Binder design review: DUF1870 family protein

The target was a DUF1870 family protein from Enterobacteriaceae.

Target sequence: MNRLALIACRRILFLEVEEAATHIAEVSQRTWRYYESGRTQIPATLAEKMEKLMQYHAVIKERMTKDADEHRQKGEGRQVVPYYLTFEDYQKETGLDDVIGFRLDQSVKASLYLEDKVVFY

Starting binder sequence: SKSLSEEVFEILFEILDEAKKVKNPRKFKKQVKEIYRLLLDTPEEKVGELVEEARRVLKAVRAEREKEKQ

A model of the two together, with the target as the first chain:
């Protein structure tokens, strides 16, 4: 994984630099910025974590797409799903205490919205 | 073909989906977070143990659902 792939994956996951540094790599924001600039080599362990998170994104998207397609096939139109704007609202409504999980939820739902699979409330 | 990590992630999604339907989902959500965090730190060749752990948690949440229907 090179620096460009790292930047692209972080942005696809909707993660801010601070969130990725803290919750994926457990490093400072400065160290993460060095990975993205190419000043510091990206550890193989970090590359593996990013690949697993991309797999997780794909799994969630496949399941939510299936649910949305089934909803439409029943003649009920596009599936209506909640879109959480803050981690606090995500925690309150889902009971899940995971910043990466929150951003994965946002990222997948945004992708499904772009594909006209869902509408937000 | 799916990797073992993908299989764990699929099971975790199913656990969370089932947990929405039980009276006390907190323990299952905590277990999902624990498995998820371990998976990120586990080399792929060792993920098989996490697949089995995820399957045990899925069985437990399904059993809790069945108990609550009675």
């Amino acid at each position: 994984m090179n620096r460009l792939a790292l930047i692209a994956c972080r942005r696809i996951l909707f993660l801010e630099v601070e969130e990725a540094a803290t919750h994926i790599a457990e490093v400072s924001q400065r160290t993460w910025r060095y990975y993205e600039s190419g000043r510091t080599q990206i550890p193989a362990t970090l590359a593996e974590k990013m690949e697993k998170l991309m797999q997780y994104h794909a799994v969630i998207k496949e399941r939510m797409t299936k649910d949305a397609d089934e909803h439409r096939q029943k003649g009920e139109g596009r599936q209506v799903v909640p879109y959480y704007l803050t981690f606090e609202d995500y925690q309150k409504e889902t009971g899940l205490d995971d910043v990466i999980g929150f951003r994965l939820d946002q990222s997948v739902k945004a992708s499904l919205y772009l594909e006209d699979k869902v509408v937000f409330y | 073909s799916k990797s073992l990590s993908e299989e764990v992630f699929e099971i975790l999604f199913e656990i969370l989906d089932e947990a929405k339907k039980v009276k006390n989902p907190r323990k299952f959500k905590k277990q999902v977070k624990e498995i998820y965090r371990l998976l990120l730190d586990t080399p792929e060749e060792k993920v098989g143990e996490l697949v089995e752990e995820a399957r045990r948690v899925l069985k437990a949440v399904r059993a809790e659902r069945e108990k609550e229907k009675q």

All structures and changes in binding were predicted by computation, and none was checked by measurement.

1. The first candidate swapped K to Y at position 29 and K to L at position 33, in the binder's second helix. Its predicted hold on the target was far weaker than that of the starting parent sequence. K29 had hydrogen-bonded to the backbone of target T94 and rested against L96, while K33 had engaged both the backbone and the charge of target D97. No reliable pose emerged, perhaps because this target loop needed polar partners.

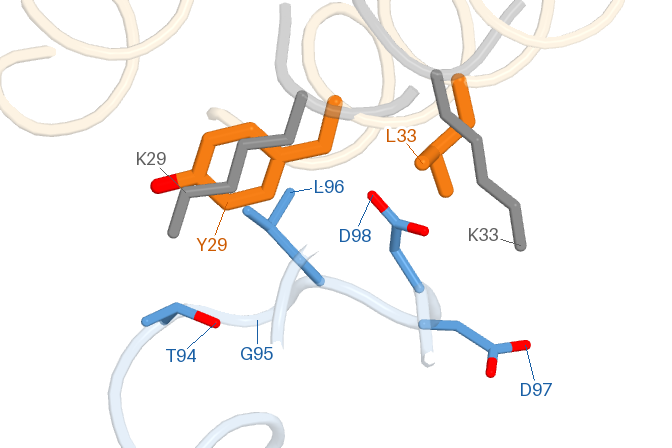
K to Y at position 29 and K to L at position 33, with old side chains gray, new ones orange and target T94 to D98 blue. Dashes in these pictures mark polar contacts in a single prediction; a bond that most other predictions lack is treated as absent in the text.

2. With E to P at position 14 and R to P at position 37, the binder was predicted to perform far worse than the parent sequence. E14's salt bridge to target R63 and R37's hydrogen bond to the target H23 backbone disappeared, and the pose changed. Proline lacks a backbone hydrogen-bond donor and probably distorted the first and second helices.

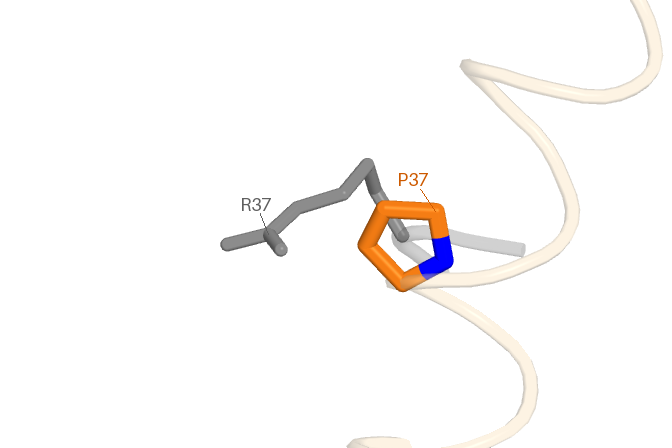
R to P at position 37, with the old binder overlaid on the new pose.

3. For the binder carrying F to Y at position 13 and E to L at position 14, predicted association was favored over the parent sequence. In the first helix, Y13 kept the packing against target I60 and R63, while L14 only grazed R63. The E14 salt bridge thus appeared dispensable. Tyrosine may have suited this partly polar patch, but the contacts did not explain the gain. This candidate became the parent sequence.

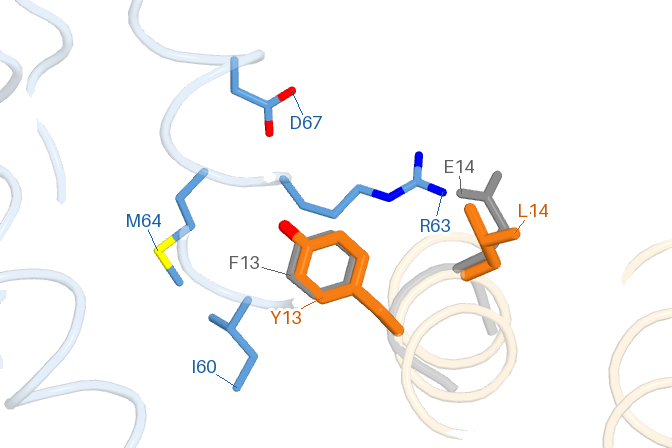
F to Y at position 13 and E to L at position 14, beside target I60, R63 and M64.

4. Swapping F to L at position 9 and E to Y at position 10 made the predicted hold far weaker. In the first helix, F9 had nestled among target K52, Q55, Y56 and V59, and E10 had touched V59 near the like-charged E62. The candidate could not be placed reliably. Losing the broad aromatic face may have outweighed any relief from repulsion.

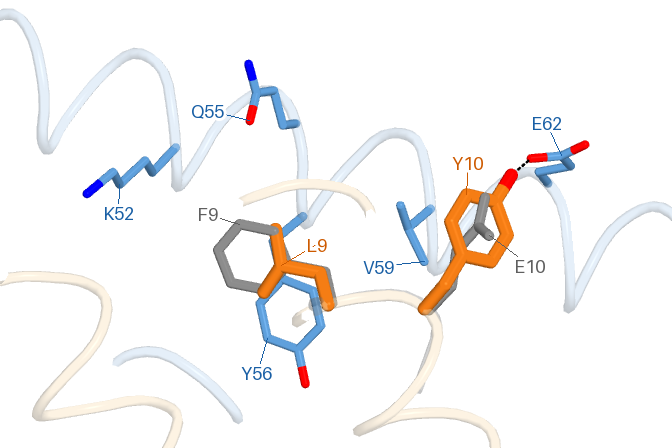
F to L at position 9 and E to Y at position 10, beside target K52, Y56, V59 and E62.

5. The form with F to D at position 9 and L to W at position 39 was computed to perform far worse than the parent sequence. Previously, F9 had lain against the target helix, and L39 had made a backbone hydrogen bond to target K52. No dependable pose remained. Burying a charge in place of a ring was a plausible cost, as was tryptophan's bulk.

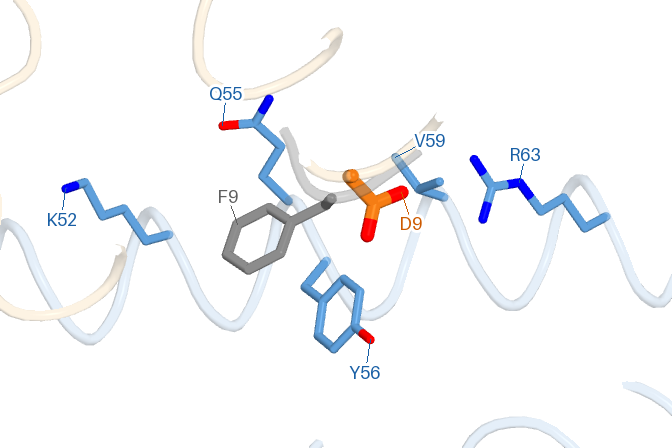
F to D at position 9, beside target K52, Q55, Y56 and V59.

6. With S to V at position 3 and K to Y at position 29, predicted association was disfavored relative to the parent sequence. Position 3, in the opening loop, lost a faint contact with target Q55. Y29 lay against target G95 and L96 without lysine's hydrogen bond to T94, and binder S5 and L16 lost their packing. The ring seemed a poor substitute for a backbone bond, although its effect was not isolated.

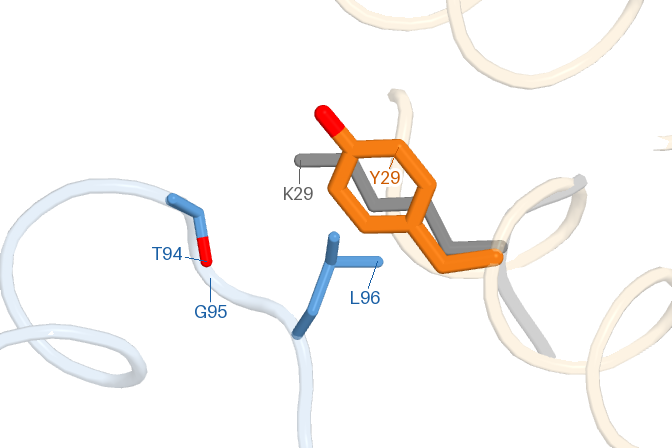
K to Y at position 29, beside target T94, G95 and L96.

7. In the candidate with L to I at position 14 and L to M at position 39, the predicted hold was essentially unchanged. I14 sat more fully against target R63 and M39 preserved the backbone bond to target K52, while binder S5 left K52. These conservative hydrophobic swaps appeared tolerable but were not kept.

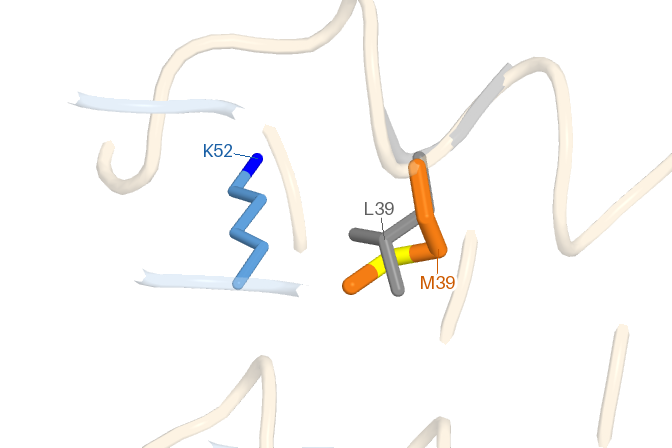
L to M at position 39, beside target K52.

8. The form with Y to H at position 13 and K to I at position 29 was predicted to perform far worse than the parent sequence. H13 kept its packing and hydrogen-bonded to target R63, which also gained a salt bridge from binder D17. However, I29 merely brushed target G95 and L96, the bond to T94 vanished, and binder K33 and R37 lost their bonds to the target backbone. Gains along the first helix apparently could not offset losses along the second.

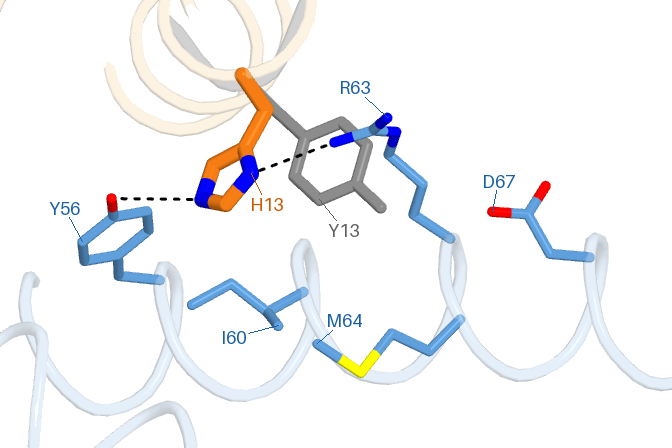
Y to H at position 13, beside target I60, R63 and M64.

9. For the binder carrying L to A at position 16 and R to K at position 37, modelled association was strongly disfavored. A16, in the first helix, no longer reached target L96, and K37 lost the bond to the target H23 backbone. Lysine preserved the charge but not arginine's reach or its broad hydrogen-bonding group, so either shortening could have mattered.

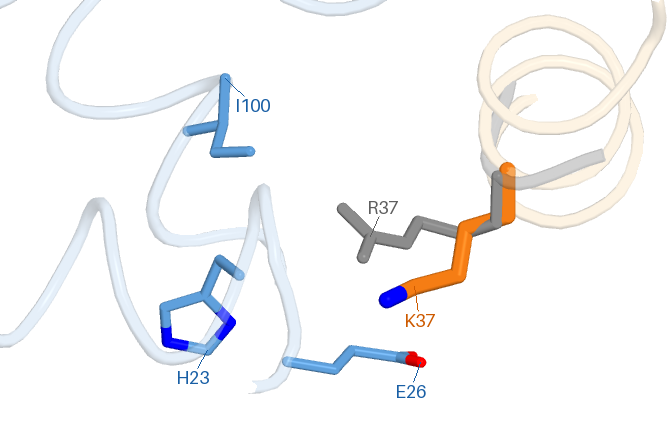
R to K at position 37, beside target H23, E26 and I100.

10. With S to E at position 5 and L to M at position 14, the predicted hold was weaker. E5, early in the first helix, added a salt bridge to target K52, and M14 remained at the fringe of target R63. Binder E6 lost contact with target Q55, possibly costing more than the new charge pair returned.

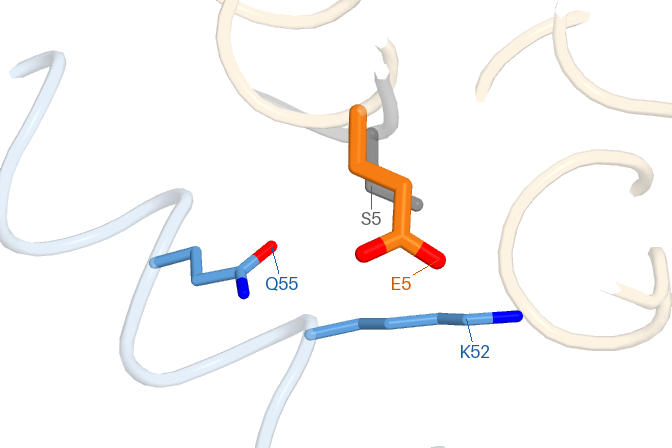
S to E at position 5, beside target K52 and Q55.

11. The candidate with E to N at position 6 and E to F at position 10 was expected to perform worse than the parent sequence. N6 only skimmed target Q55, where E6 had packed, and F10 leaned on target R63 instead of V59. Neither removing the like charge near target E62 nor a new hydrogen bond from binder S3 to target Q55 seemed to compensate.

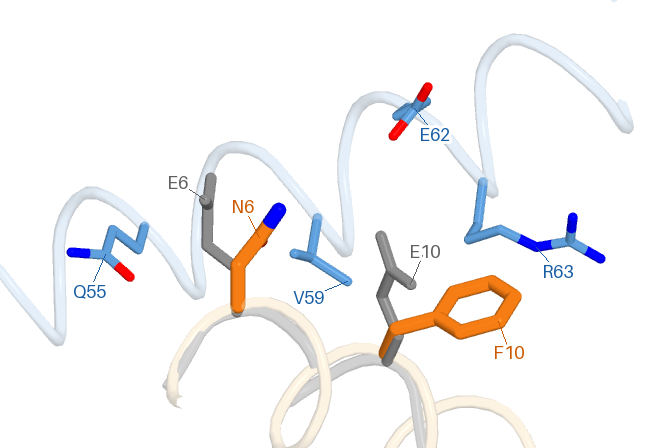
E to N at position 6 and E to F at position 10, beside target Q55, V59, E62 and R63.

12. With K to T at position 29 and L to Q at position 39, predicted association fell far below that of the parent sequence. T29 touched target L96 but lost the bond to T94, while Q39 retained the backbone bond to target K52. Threonine may have been too short to bond with the loop, or position 39 may have needed a hydrophobic side chain.

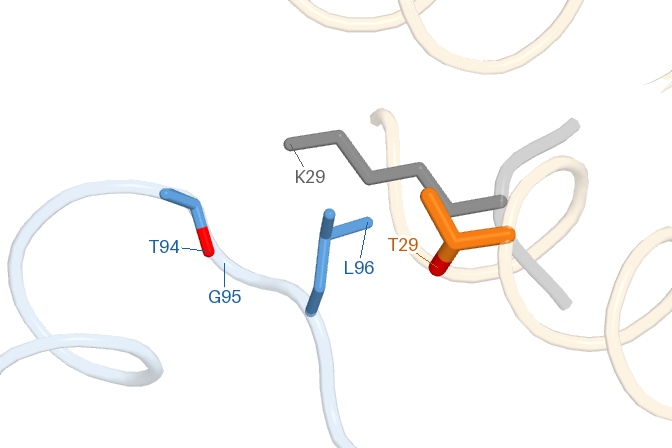
K to T at position 29, beside target T94, G95 and L96.

13. Swapping K to L at position 29 and L to Y at position 40 left the computed hold far weaker. No trustworthy pose was found. Leucine's side chain could not replace K29's hydrogen bond, and tyrosine may have crowded the spot where L40, late in the second helix, had met target L53.

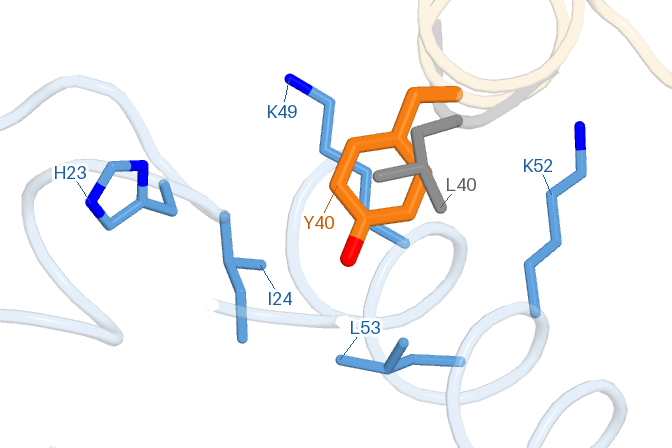
L to Y at position 40, beside target I24, K49 and L53.

14. The form with K to N at position 29 and V to A at position 51 was predicted to perform better than the parent sequence. N29 traded the bond to target T94 for bonds to the G95 and D97 backbone, and packed against L96 and D97. Binder L12 gained contact with target Y56, and binder K20 and P25 with target T94, although S5 and F9 lost some packing. The compact amide probably fitted the loop well, but A51, away from the interface in the third helix, could have contributed indirectly. Both swaps entered the parent sequence.

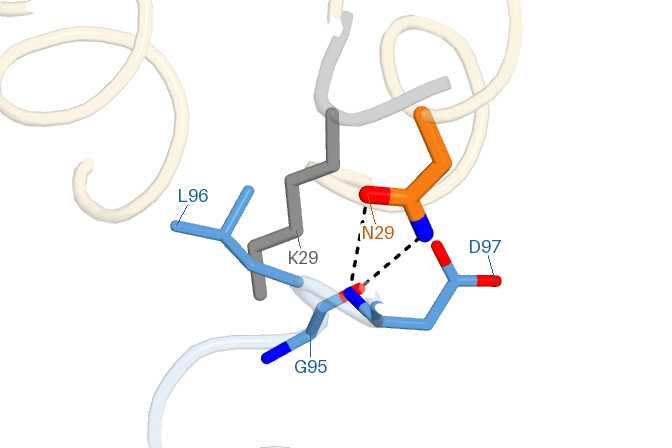
K to N at position 29, beside target G95, L96 and D97, with the old binder overlaid on the new pose.

15. For the binder carrying L to D at position 14 and Y to R at position 36, predicted association was on par with the new parent sequence. D14 formed a salt bridge with target R63. R36, in the second helix, kept tyrosine's contacts with target H23 and I100 and exchanged packing on L53 for a salt bridge with D98. Binder R37 lost its bonds to the target H23 and I24 backbone, perhaps cancelling the gains. Neither swap was kept.

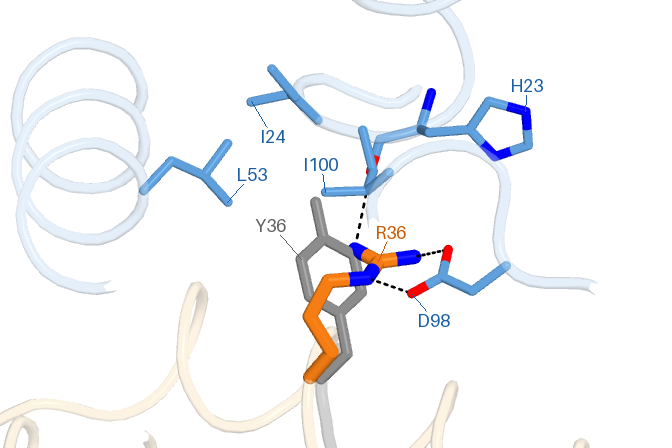
Y to R at position 36, beside target H23, L53, D98 and I100.

16. With N to E at position 24 and N to Y at position 29, the predicted hold was weaker. Position 24, in a binder loop, made no lasting contact in either form. Y29 bonded to the backbone of target T94 instead of G95 and D97, and binder L12, L16 and K20 lost their packing. This supported the idea that asparagine helped seat the binder.

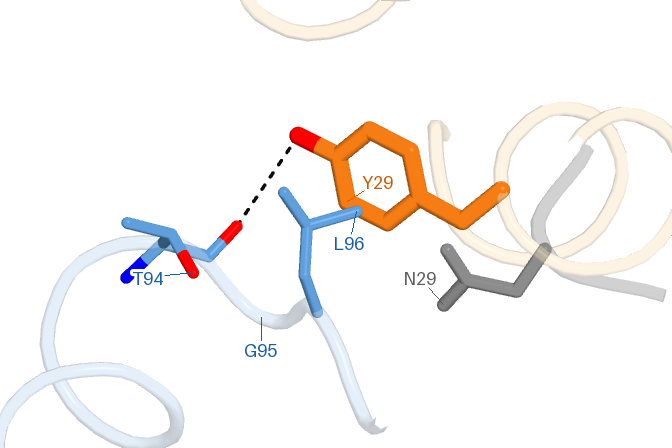
N to Y at position 29, beside target T94, G95 and L96, with the old binder overlaid on the new pose.

17. The candidate with L to D at position 14 and L to F at position 39 was modelled as performing far worse than the parent sequence. D14 again paired with target R63 and F39 added packing against target K52, but N29 lost its bond to target D97, and binder E6 and E10 left target Q55 and V59. Since D14 had been tolerated in candidate 15, the bulky ring was the likelier cause.

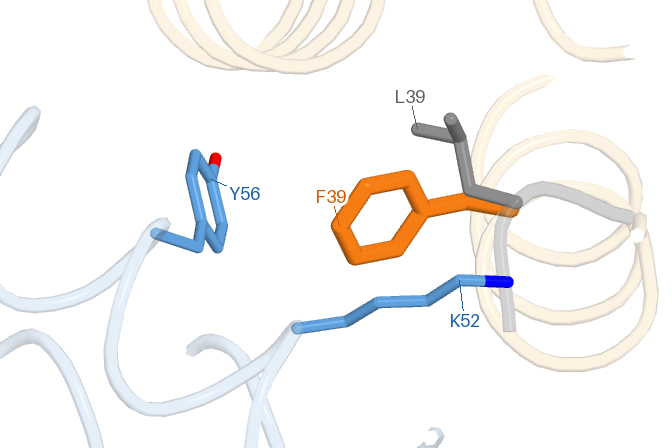
L to F at position 39, beside target K52 and Y56.

18. With N to R at position 29 and Y to R at position 36, predicted association was strongly disfavored. R36 again paired with target D98, while R29 bonded to the backbone of target E93 and T94 instead of G95 and D97. Binder L12, L16 and K20 lost their packing, as in candidate 16. That repetition, and the earlier tolerance of R36, pointed toward the loss of asparagine.

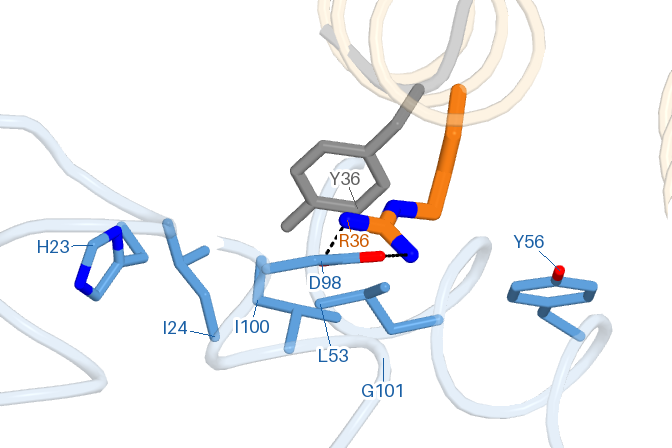
Y to R at position 36, beside target Y56, D98 and I100.

19. In the candidate with P to Y at position 25 and Y to W at position 36, the predicted hold was far weaker. P25, at the start of the second helix, had rested on target T94 and G95, which Y25 scarcely reached. W36 packed against target L53, D98 and I100 but lost the backbone bond to H23. Either the looser loop contact or the missing hydroxyl at position 36 could have been responsible.

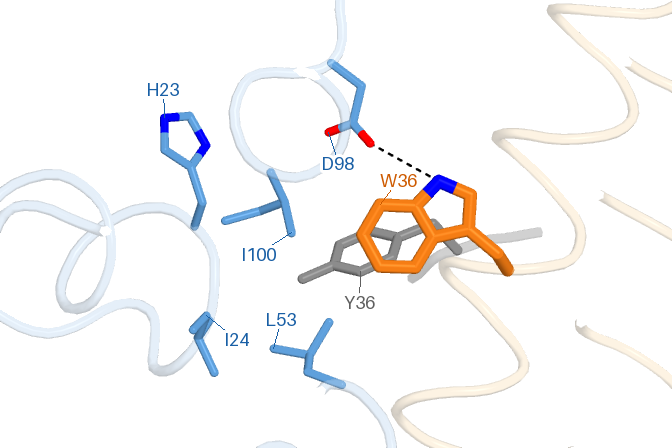
Y to W at position 36, beside target H23, L53, D98 and I100.

Candidate 14 was the best design overall, carrying Y13, L14, N29 and A51. It was predicted to bind far better than the starting design, with a confidently modelled interface.

Final binder sequence: SKSLSEEVFEILYLILDEAKKVKNPRKFNKQVKEIYRLLLDTPEEKVGELAEEARRVLKAVRAEREKEKQ

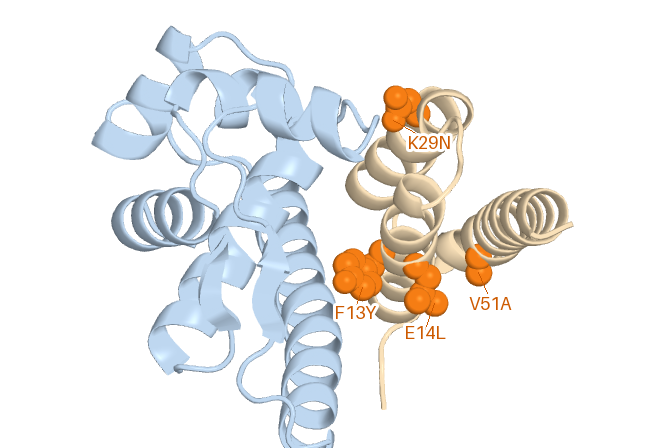
The final complex, with the target pale blue, the binder pale orange and side chains that differ from the start as orange spheres.

The predictions favored a first helix with aromatic and hydrophobic side chains: F9 against target K52 and Y56, L12 against Y56, Y13 against I60, R63 and M64, and L16 against L96. On the second helix they favored polar groups that reached the target backbone, notably N29 at target G95 and D97, Y36 at H23, and R37 at H23 and I24. Binder P25 and L40 added packing, while K33 and D41 formed salt bridges with target D97 and K49, respectively.

Because swaps came in pairs, preferences at single positions remained inferences. Binder position 14 appeared permissive, accepting leucine, isoleucine or aspartate, and position 39 fared best with leucine or methionine. The predictions disfavored prolines within the helices, smaller residues at positions 9 and 16, aromatics at positions 39 and 40, and tyrosine, arginine, threonine or aliphatic residues at position 29. They favored preserving the backbone hydrogen bonds and close packing over adding salt bridges at their expense.